# Nanobody mutations at the interface with an S24 family peptidase

The target is an S24 family peptidase from Fructilactobacillus sanfranciscensis.

Target sequence: MNKQKQLIDKLVVKNGNYFVLSCIDNSMEPTIANGSQVVVHEQPDAENGQIAVVLFEDENTATLKRIKKTKTGVILTSDNSEYEPIILNKDKRGHILGIVKMEMKRF

Starting nanobody, numbered sequentially along the chain: QVQLVESGGGLVQPGGSLRLSCAASGFTISDYFMGWYRQAPGKQRELVARFGIAGGTNYADSVKGRFTISGDNAKNTVYLQMNSLKPEDTAVYYCNALNLGQIQGPGVKQYWGQGTQVTVSS

A model of the two together, with the target as the first chain:
């Protein structure tokens, strides 16, 4: 199981700056279903409205969030309204690892 | 056992160059986001450069054009070529490996090296 996921990720990576992740997260529902795979374009930043892969430095976690840029910083929002926005700043630092381009359904 | 071993730090004059190496064992570097962070006394640790699993690179604004991250899959080693060094580059440099197997699950793991000191001084 894990070897097959890694093989799929490597195949996608060889077709440009893309990689595939498994999503164990309902925070972007209904836009991205829990349990689906997403194709991510590897890049260090995102534009307003894009869904990004964000790594949080203070936690050993990464998540999918929608990017909202403001005059004072970046706000991470969830398409699932049950989740509160997260404000990135000097005390809550996150790194964008890429943006979601596609959701893939497994058969 | 995952292990990251840094080398190549030292004392260098302003304008000089150093190449840092990070030899990895216990995993294959092409499966990980590999990066270099640095921490100067009294400052937060900051990302210097990251080499992604798709081959992309990301650099801190302060080092763009001067530093280059690269990988050698045959040696399972990541490098940081540091050119045109400035006193502001003085810091402990840490190698980092990030396994991003799943989002928001137990699959996100980071591994760190012990650090190597870089001192840029006259």
């Amino acid at each position: 199981m894990n070897k097959q996921k890694q093989l799929i990720d490597k195949l996608v990576v060889k077709n440009g700056n893309y990689f595939v992740l498994s999503c164990i997260d309902n925070s972007m529902e209904p836009t991205i279903a829990n349990g689906s795979q997403v194709v991510v374009h590897e890049q260090p930043d995102a534009e307003n409205g894009q869904i990004a892969v964000v790594l949080f430095e203070d936690e050993n976690t990464a998540t999918l969030k929608r990017i909202k840029k403001t005059k004072t910083g970046v706000i991470l929002t969830s398409d699932n309204s049950e989740y509160e926005p997260i404000i990135l700043n000097k005390d809550k630092r996150g790194h964008i690892l890429g943006i979601v381009k596609m959701e893939m359904k497994r058969f | 056992q995952v292990q990251l071993v840094e080398s190549g730090g030292g004392l260098v004059q302003p304008g000089g160059s150093l190449r840092l190496s990070c030899a990895a064992s216990g995993f294959t570097i092409s499966d990980y986001f590999m990066g270099w962070y640095r921490q100067a006394p009294g400052k937060q640790r900051e990302l210097v450069a990251r080499f992604g699993i798709a081959g992309g690179t990301n650099y801190a604004d302060s080092v763009k054009g001067r530093f280059t991250i690269s990988g050698d899959n045959a040696k399972n080693t990541v490098y940081l070529q540091m050119n045109s060094l400035k006193p502001e580059d003085t810091a402990v440099y840490y190698c980092n490996a990030l396994n991003l197997g799943q989002i928001q699950g137990p699959g996100v793991k980071q591994y760190w090296g012990q650090g190597t000191q870089v001192t840029v001084s006259s």

All structures and mutation effects described here come from computational prediction, not measurement.

## CDR2 and CDR3 across the target face

The first candidate, A54L/Q102A, brings a large loss in predicted binding, and the starting design remains the baseline. Originally, binder A54 in CDR2 lies against target N17 and E42, and binder Q102 in CDR3 rests on target I24. The mutant cannot be placed reliably, so neither change can be singled out.

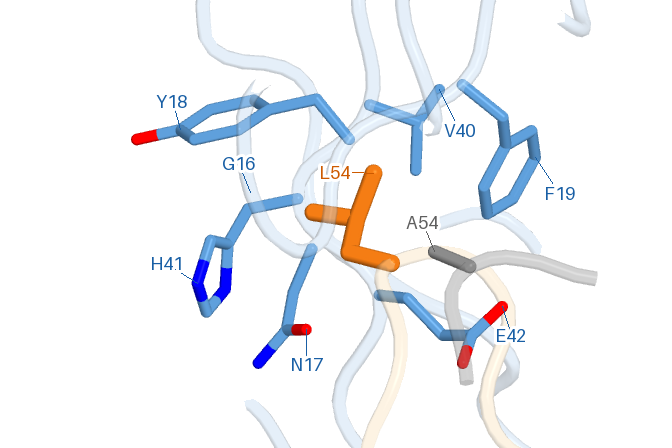
A54L superposed on the baseline pose near target N17, F19 and E42, with the old side chain gray, the new one orange and target residues blue. Here and below, any dashes link polar atoms that lie close in one sampled model; the text goes by what most predictions agree on, which may be fewer bonds.

The N58Y/G105F mutant looks like a wash in the prediction and is not kept. In CDR2, tyrosine meets target P44 as asparagine did, while CDR3 position 105 makes no lasting contact as either residue. Binder V108 and Q110 gain contacts with target A62 and N60, respectively, without evident benefit.

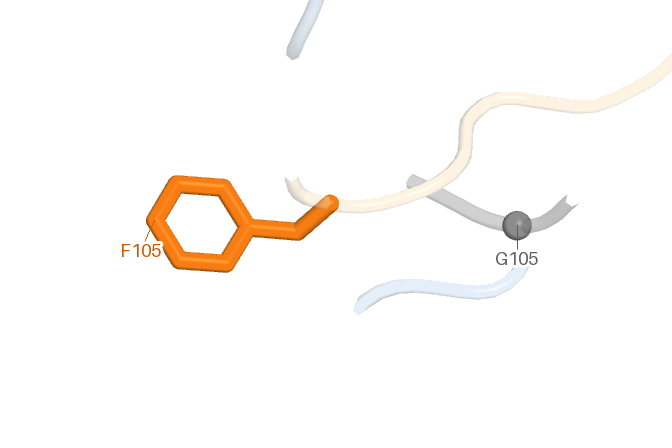
G105F, with the old binder superposed on the new pose and no target residue close enough to draw.

A54L/G56A/L98F pushes predicted binding upward and becomes the baseline. In CDR2, leucine extends the reach of position 54 to target Y18 and F19, and A56 settles against target E42, both keeping their backbone hydrogen bonds to that glutamate. In CDR3, F98 adds target L97 to the existing contact with L55, while binder R50 loosens from L97. Fuller coverage of hydrophobic surface plausibly explains the joint gain.

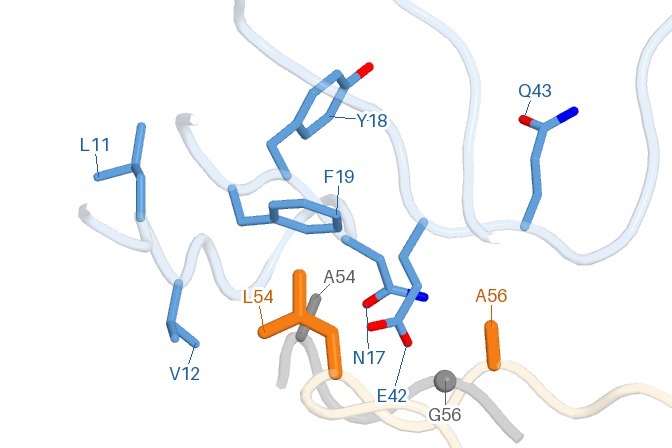
A54L and G56A beside target N17, Y18, F19 and E42.

With G52A/F98M/Q110L, predicted binding suffers badly, and the baseline stands. Beforehand, binder G52 in CDR2 skims target E42, while in CDR3 F98 covers target L55 and L97 and Q110 hydrogen-bonds to target N60. Losing the ring or the hydrogen bond could matter, but no dependable pose emerges to distinguish the causes.

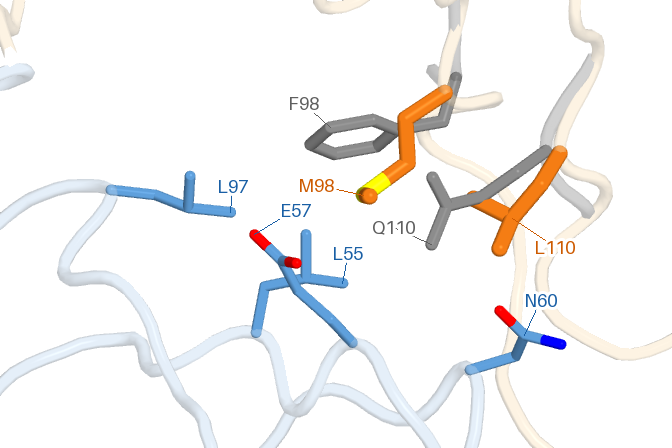
Q110L and F98M superposed on the baseline pose near target L55, N60 and L97.

For L54Y/G55E in CDR2, the predicted consequence is a large loss, and the candidate is dropped. Both original residues hydrogen-bond to target E42 through their backbones. The mutant's placement is uncertain, but tyrosine may crowd the site, and glutamate both restricts the backbone and brings negative charge near target E42.

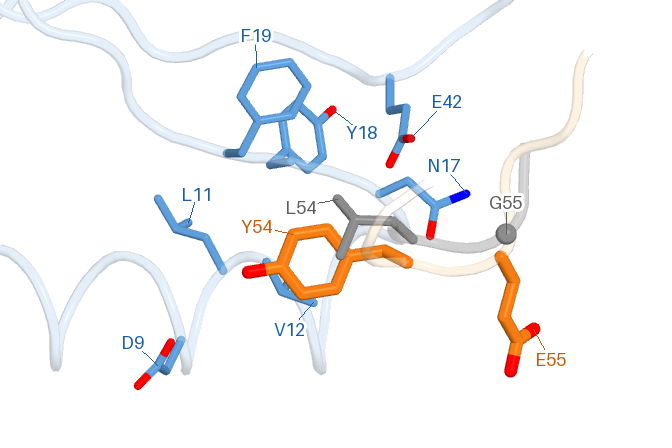
L54Y and G55E near target N17, Y18, F19 and E42.

## CDR3 and the target's hydrophobic residues

The CDR3 mutant G105F/Q110M looks like an improvement in the model and is carried forward. Methionine trades the glutamine's hydrogen bond to target N60 for close contact with both N60 and L55, while F105 still finds no consistent partner. A flexible nonpolar chain suits the target leucine, making M110 the likelier contributor, though it is not tested alone.

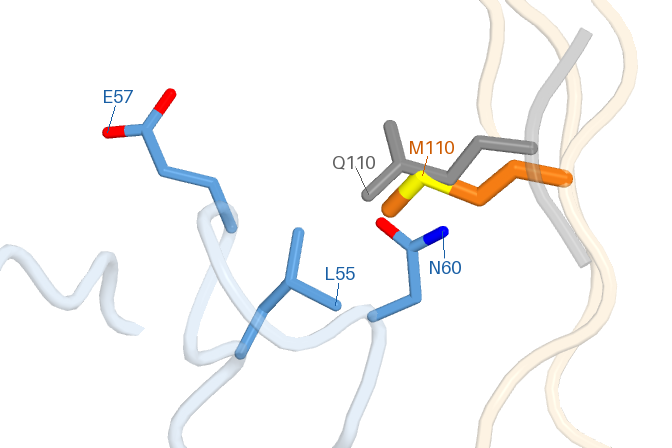
Q110M beside target L55, E57 and N60.

I53V/I103V moves predicted binding downward and is set aside. In CDR2, the shorter valine keeps the backbone hydrogen bond to target E42 but loses target F19. In CDR3, V103 retains target L21 and T63 and exchanges V53 for L64. Uncovering the F19 ring is a plausible cost.

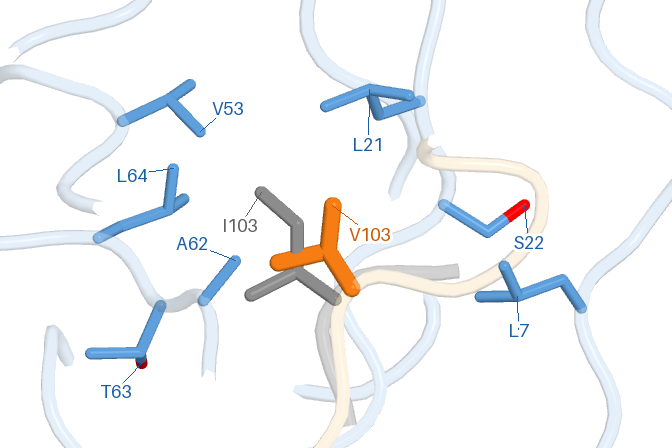
I103V among target L21, V53, T63 and L64.

Under R50W/F98A/N99D, modelled binding falls sharply, leaving the baseline in place. Binder R50 in CDR2 had lightly brushed target L55, H95 and L97, and N99 in CDR3 had brushed target K10. Alanine removes the F98 ring from the two target leucines, a likely penalty, although the mutant has no trustworthy pose to confirm it.

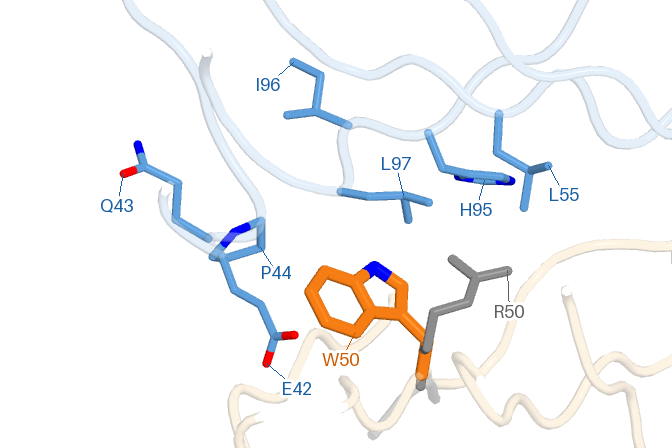
R50W near target L55, H95 and L97.

F33W/I103Y yields a predicted gain and becomes the baseline. In CDR1, tryptophan preserves the contacts with target F19 and L97 and adds a hydrogen bond to target E42, which its ring NH can donate. In CDR3, Y103 leaves target L21, V53 and T63 and only grazes Q4, and binder L100 loses target F19. The contacts point to W33 as the benefit, but the mutations are not separated.

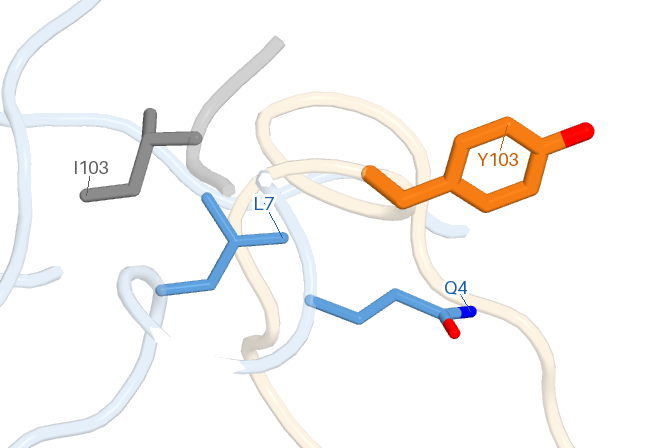
I103Y near target Q4 and L7, with the old binder superposed on the new pose.

## CDR2 near target E42 and P44, and CDR3 near A62

The G52F/N58I/Y103E mutant looks like a step backward in the prediction and is not retained. In CDR2, F52 reaches target E42, Q43, P44 and L97, and I58 stays on P44, while E103 in CDR3 holds no contact. However, binder I53 loses target F19, and L54 loses target Y18 and a backbone hydrogen bond to N17. The added bulk may unseat the rest of CDR2.

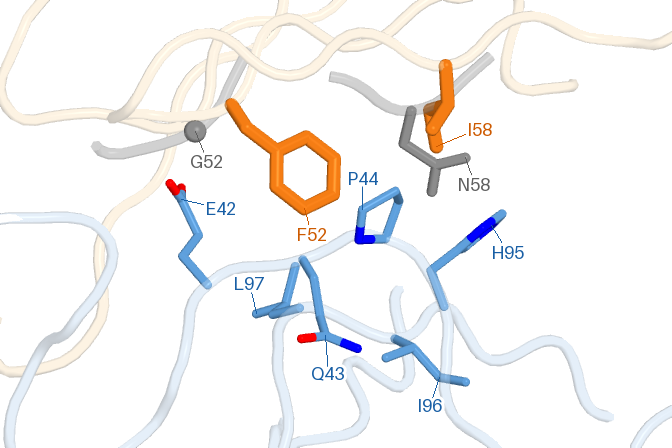
G52F and N58I beside target E42, Q43, P44 and L97.

N58Y/G107K raises predicted binding and is adopted as the baseline. Y58 in CDR2 keeps the contact with target P44, K107 in CDR3 remains at the fringe of target N60 and T61, and framework Y37 loses its packing against target E57. Aromatic rings often sit well on proline, but N58Y appeared earlier in a neutral pair, and the contacts do not explain this gain.

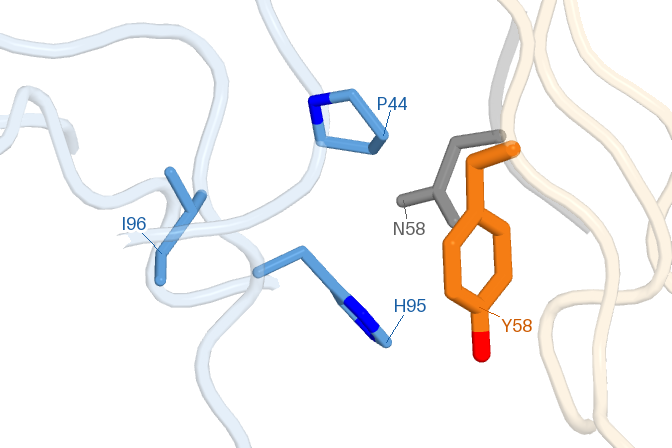
N58Y beside target P44, H95 and I96.

As for T57I/P106S, predicted binding is essentially unaffected, so the baseline stays. CDR2 position 57 remains marginal to target P44. In CDR3, serine loses the proline's backbone hydrogen bond with target A62. New contacts, from binder Y37 to target E57 and from binder K107 to the target E59 backbone, may compensate.

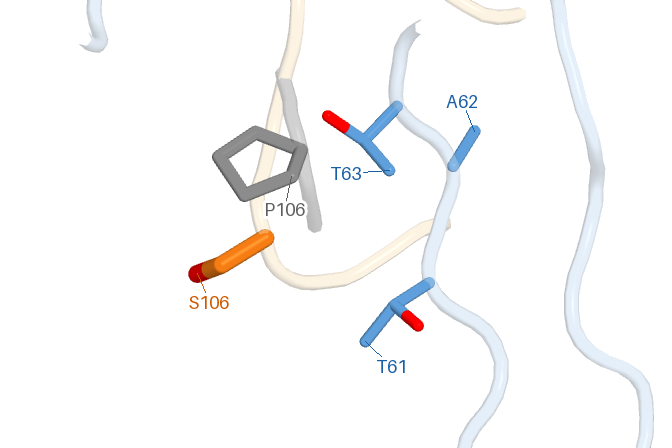
P106S near target T61, A62 and T63.

The predicted result of L54I/Y58W/V108T is a large loss, and it is discarded. In CDR2, I54 gives up target K14, while W58 adds target H95 to P44. In CDR3, T108 keeps the backbone hydrogen bond with target N60 but loses the valine's snug fit against L55, N60, T61 and A62. A hydroxyl in place of a methyl may suit this partly nonpolar site poorly.

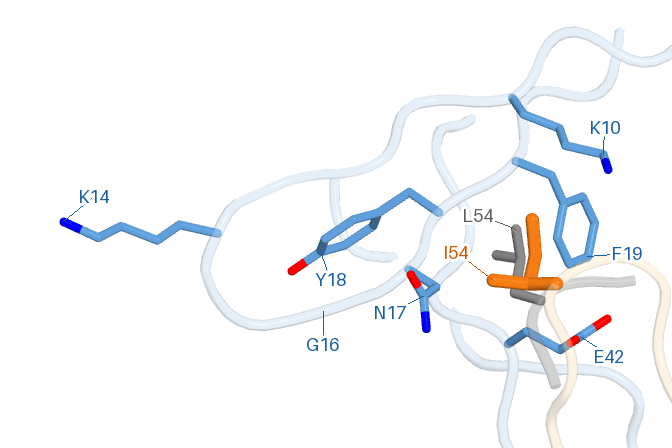
L54I among target K14, N17, Y18, F19 and E42.

The L54K/L100A/P106L mutant appears to be a setback for modelled binding and is not kept. K54 in CDR2 loses target K14 but holds its other contacts. In CDR3, A100 no longer reaches target L21 and L97, and L106 loses the backbone hydrogen bond with target A62. The pose shifts, and binder V108 slips off target L55 and A62, suggesting weaker anchoring of CDR3.

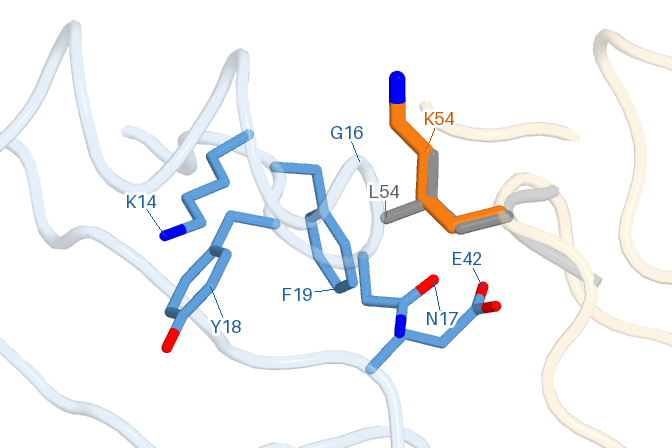
L54K near target K14, N17, F19 and E42.

L54K/Y58F, both in CDR2, leaves predicted binding about where it was, and the baseline is unchanged. Lysine again loses target K14, and phenylalanine meets target P44 without needing a hydroxyl. Because L54K is tolerated here and P106S was tolerated earlier, L100A becomes the leading suspect in the preceding candidate.

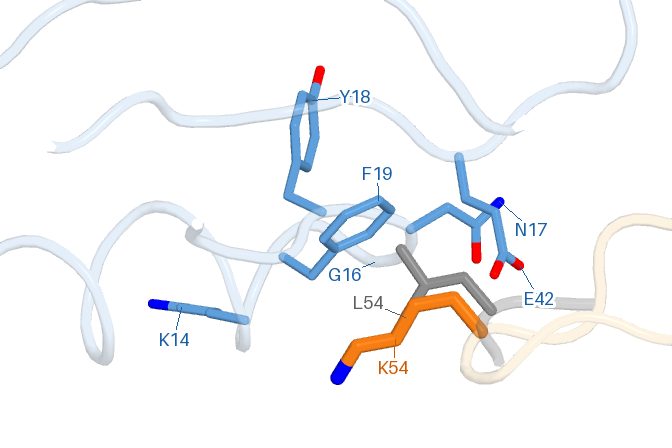
L54K alongside target N17, Y18, F19 and E42.

## The edges of the binding loops

With T57I/Q104D/P106S, modelled binding holds roughly steady, and the mutations are not adopted. I57 in CDR2 stays peripheral to target P44. In CDR3, D104 exchanges a hydrogen bond to target Q6 for contact with I24, and S106 again loses the bond with target A62. Binder F105 gains target L21 as V108 loses A62, so this stretch seems able to rearrange at little cost.

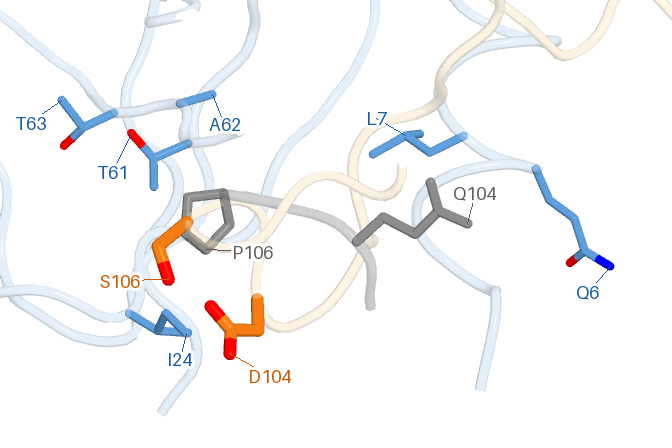
P106S and Q104D near target Q6, I24 and A62.

For I53N/G55Q/K107Q, the prediction is a large loss, and the baseline stands. In CDR2, N53 leaves target F19 for K14 and the G16 backbone, and Q55 loses the glycine's backbone hydrogen bond to target E42. Q107 in CDR3 remains peripheral. The pose moves, and binder W33 also loses its bond to E42, suggesting that new polar contacts cannot replace the original CDR2 fit.

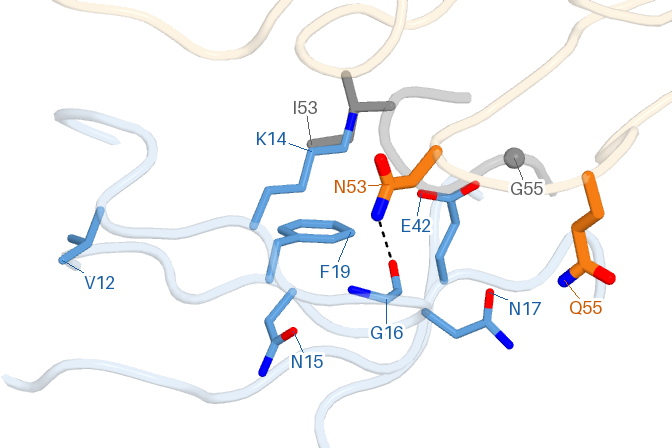
I53N and G55Q near target K14, G16, F19 and E42.

The S30D/P106D mutant looks neutral in the model and is not carried forward. D30 in CDR1 preserves the backbone hydrogen bond to target K14. D106 in CDR3 trades the bond with target A62 for a salt bridge to K5, and binder V108 also loses A62. An exposed charge pair may do no more than offset those losses.

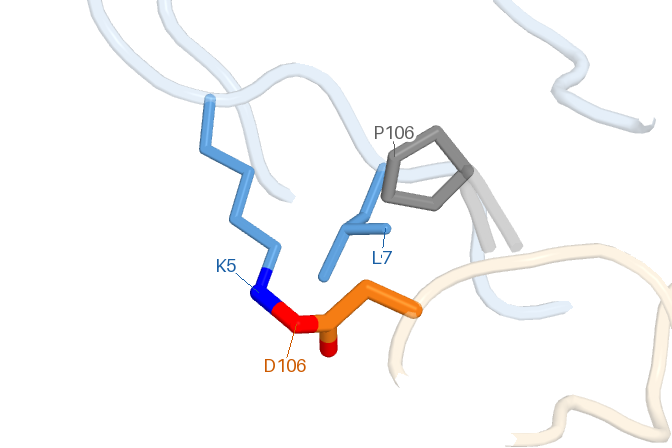
P106D near target K5 and L7, with the old binder superposed on the new pose.

R50I/Q104Y drives predicted binding steeply downward and is dropped. I50 in CDR2 keeps only a faint contact with target L97, and Y104 in CDR3 moves from target Q6 to I24. Framework Y37 and Q44 lose hydrogen bonds to target E57 and the K90 backbone, and binder V108 loses target L55. Since Q104D made a similar move without penalty, R50 may support the interface indirectly.

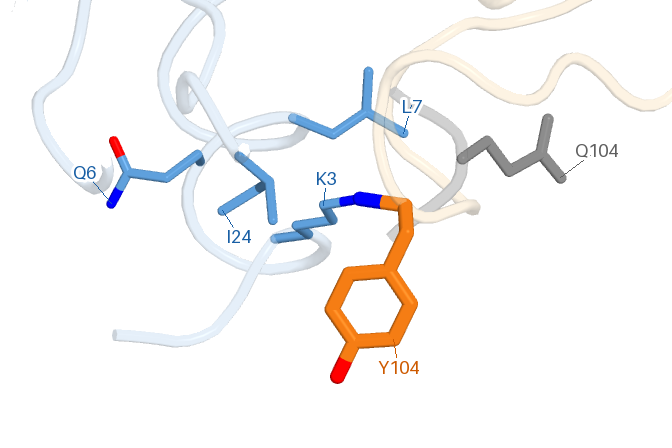
Q104Y near target K3, Q6, L7 and I24.

## The complex as a whole

The best design carries F33W/A54L/G56A/N58Y/L98F/I103Y/G105F/G107K/Q110M. It is predicted to bind far better than the starting nanobody, with a confidently modelled interface.

Final sequence: QVQLVESGGGLVQPGGSLRLSCAASGFTISDYWMGWYRQAPGKQRELVARFGILGATYYADSVKGRFTISGDNAKNTVYLQMNSLKPEDTAVYYCNAFNLGQYQFPKVKMYWGQGTQVTVSS

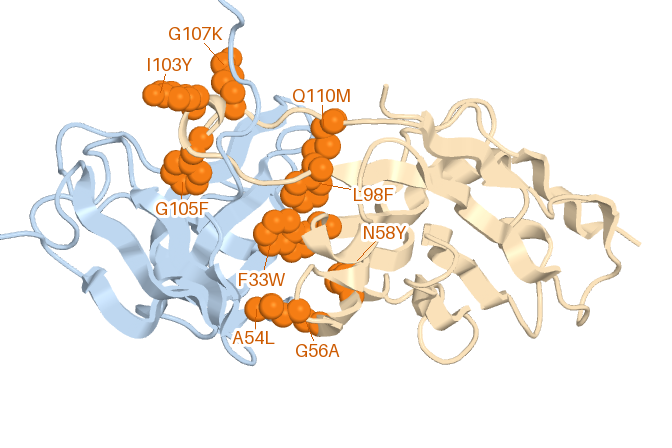
The final complex, with the target pale blue, the binder pale orange and side chains that differ from the start as orange spheres.

## What the target wants from a binder

The predictions favor nonpolar coverage of target F19, L21, L55 and L97, combined with hydrogen bonds to target E42, though every preference is inferred from combined mutations. Around F19 and E42, the binder does best with tryptophan at 33, isoleucine at 53, leucine or a similarly long chain at 54, and small residues at 52, 55 and 56, leaving the CDR2 backbone free to bond with the glutamate. An aromatic ring at binder position 58 suits target P44.

In CDR3, the favored residues are F98 and L100 over the target leucines, with V108 and M110 against target L55 and N60. Binder position 106 is more permissive, and extra charge there brings no evident gain. Binder R50 is worth retaining despite its slight contacts, as are the framework hydrogen bonds to target E57, K90 and R93.

The predictions argue against shortening binder residues 53, 98 or 100, placing polar side chains at 53 or 108, and adding bulk at 52 or 55. New contacts offer little when they come at the expense of the fit around target F19 and E42.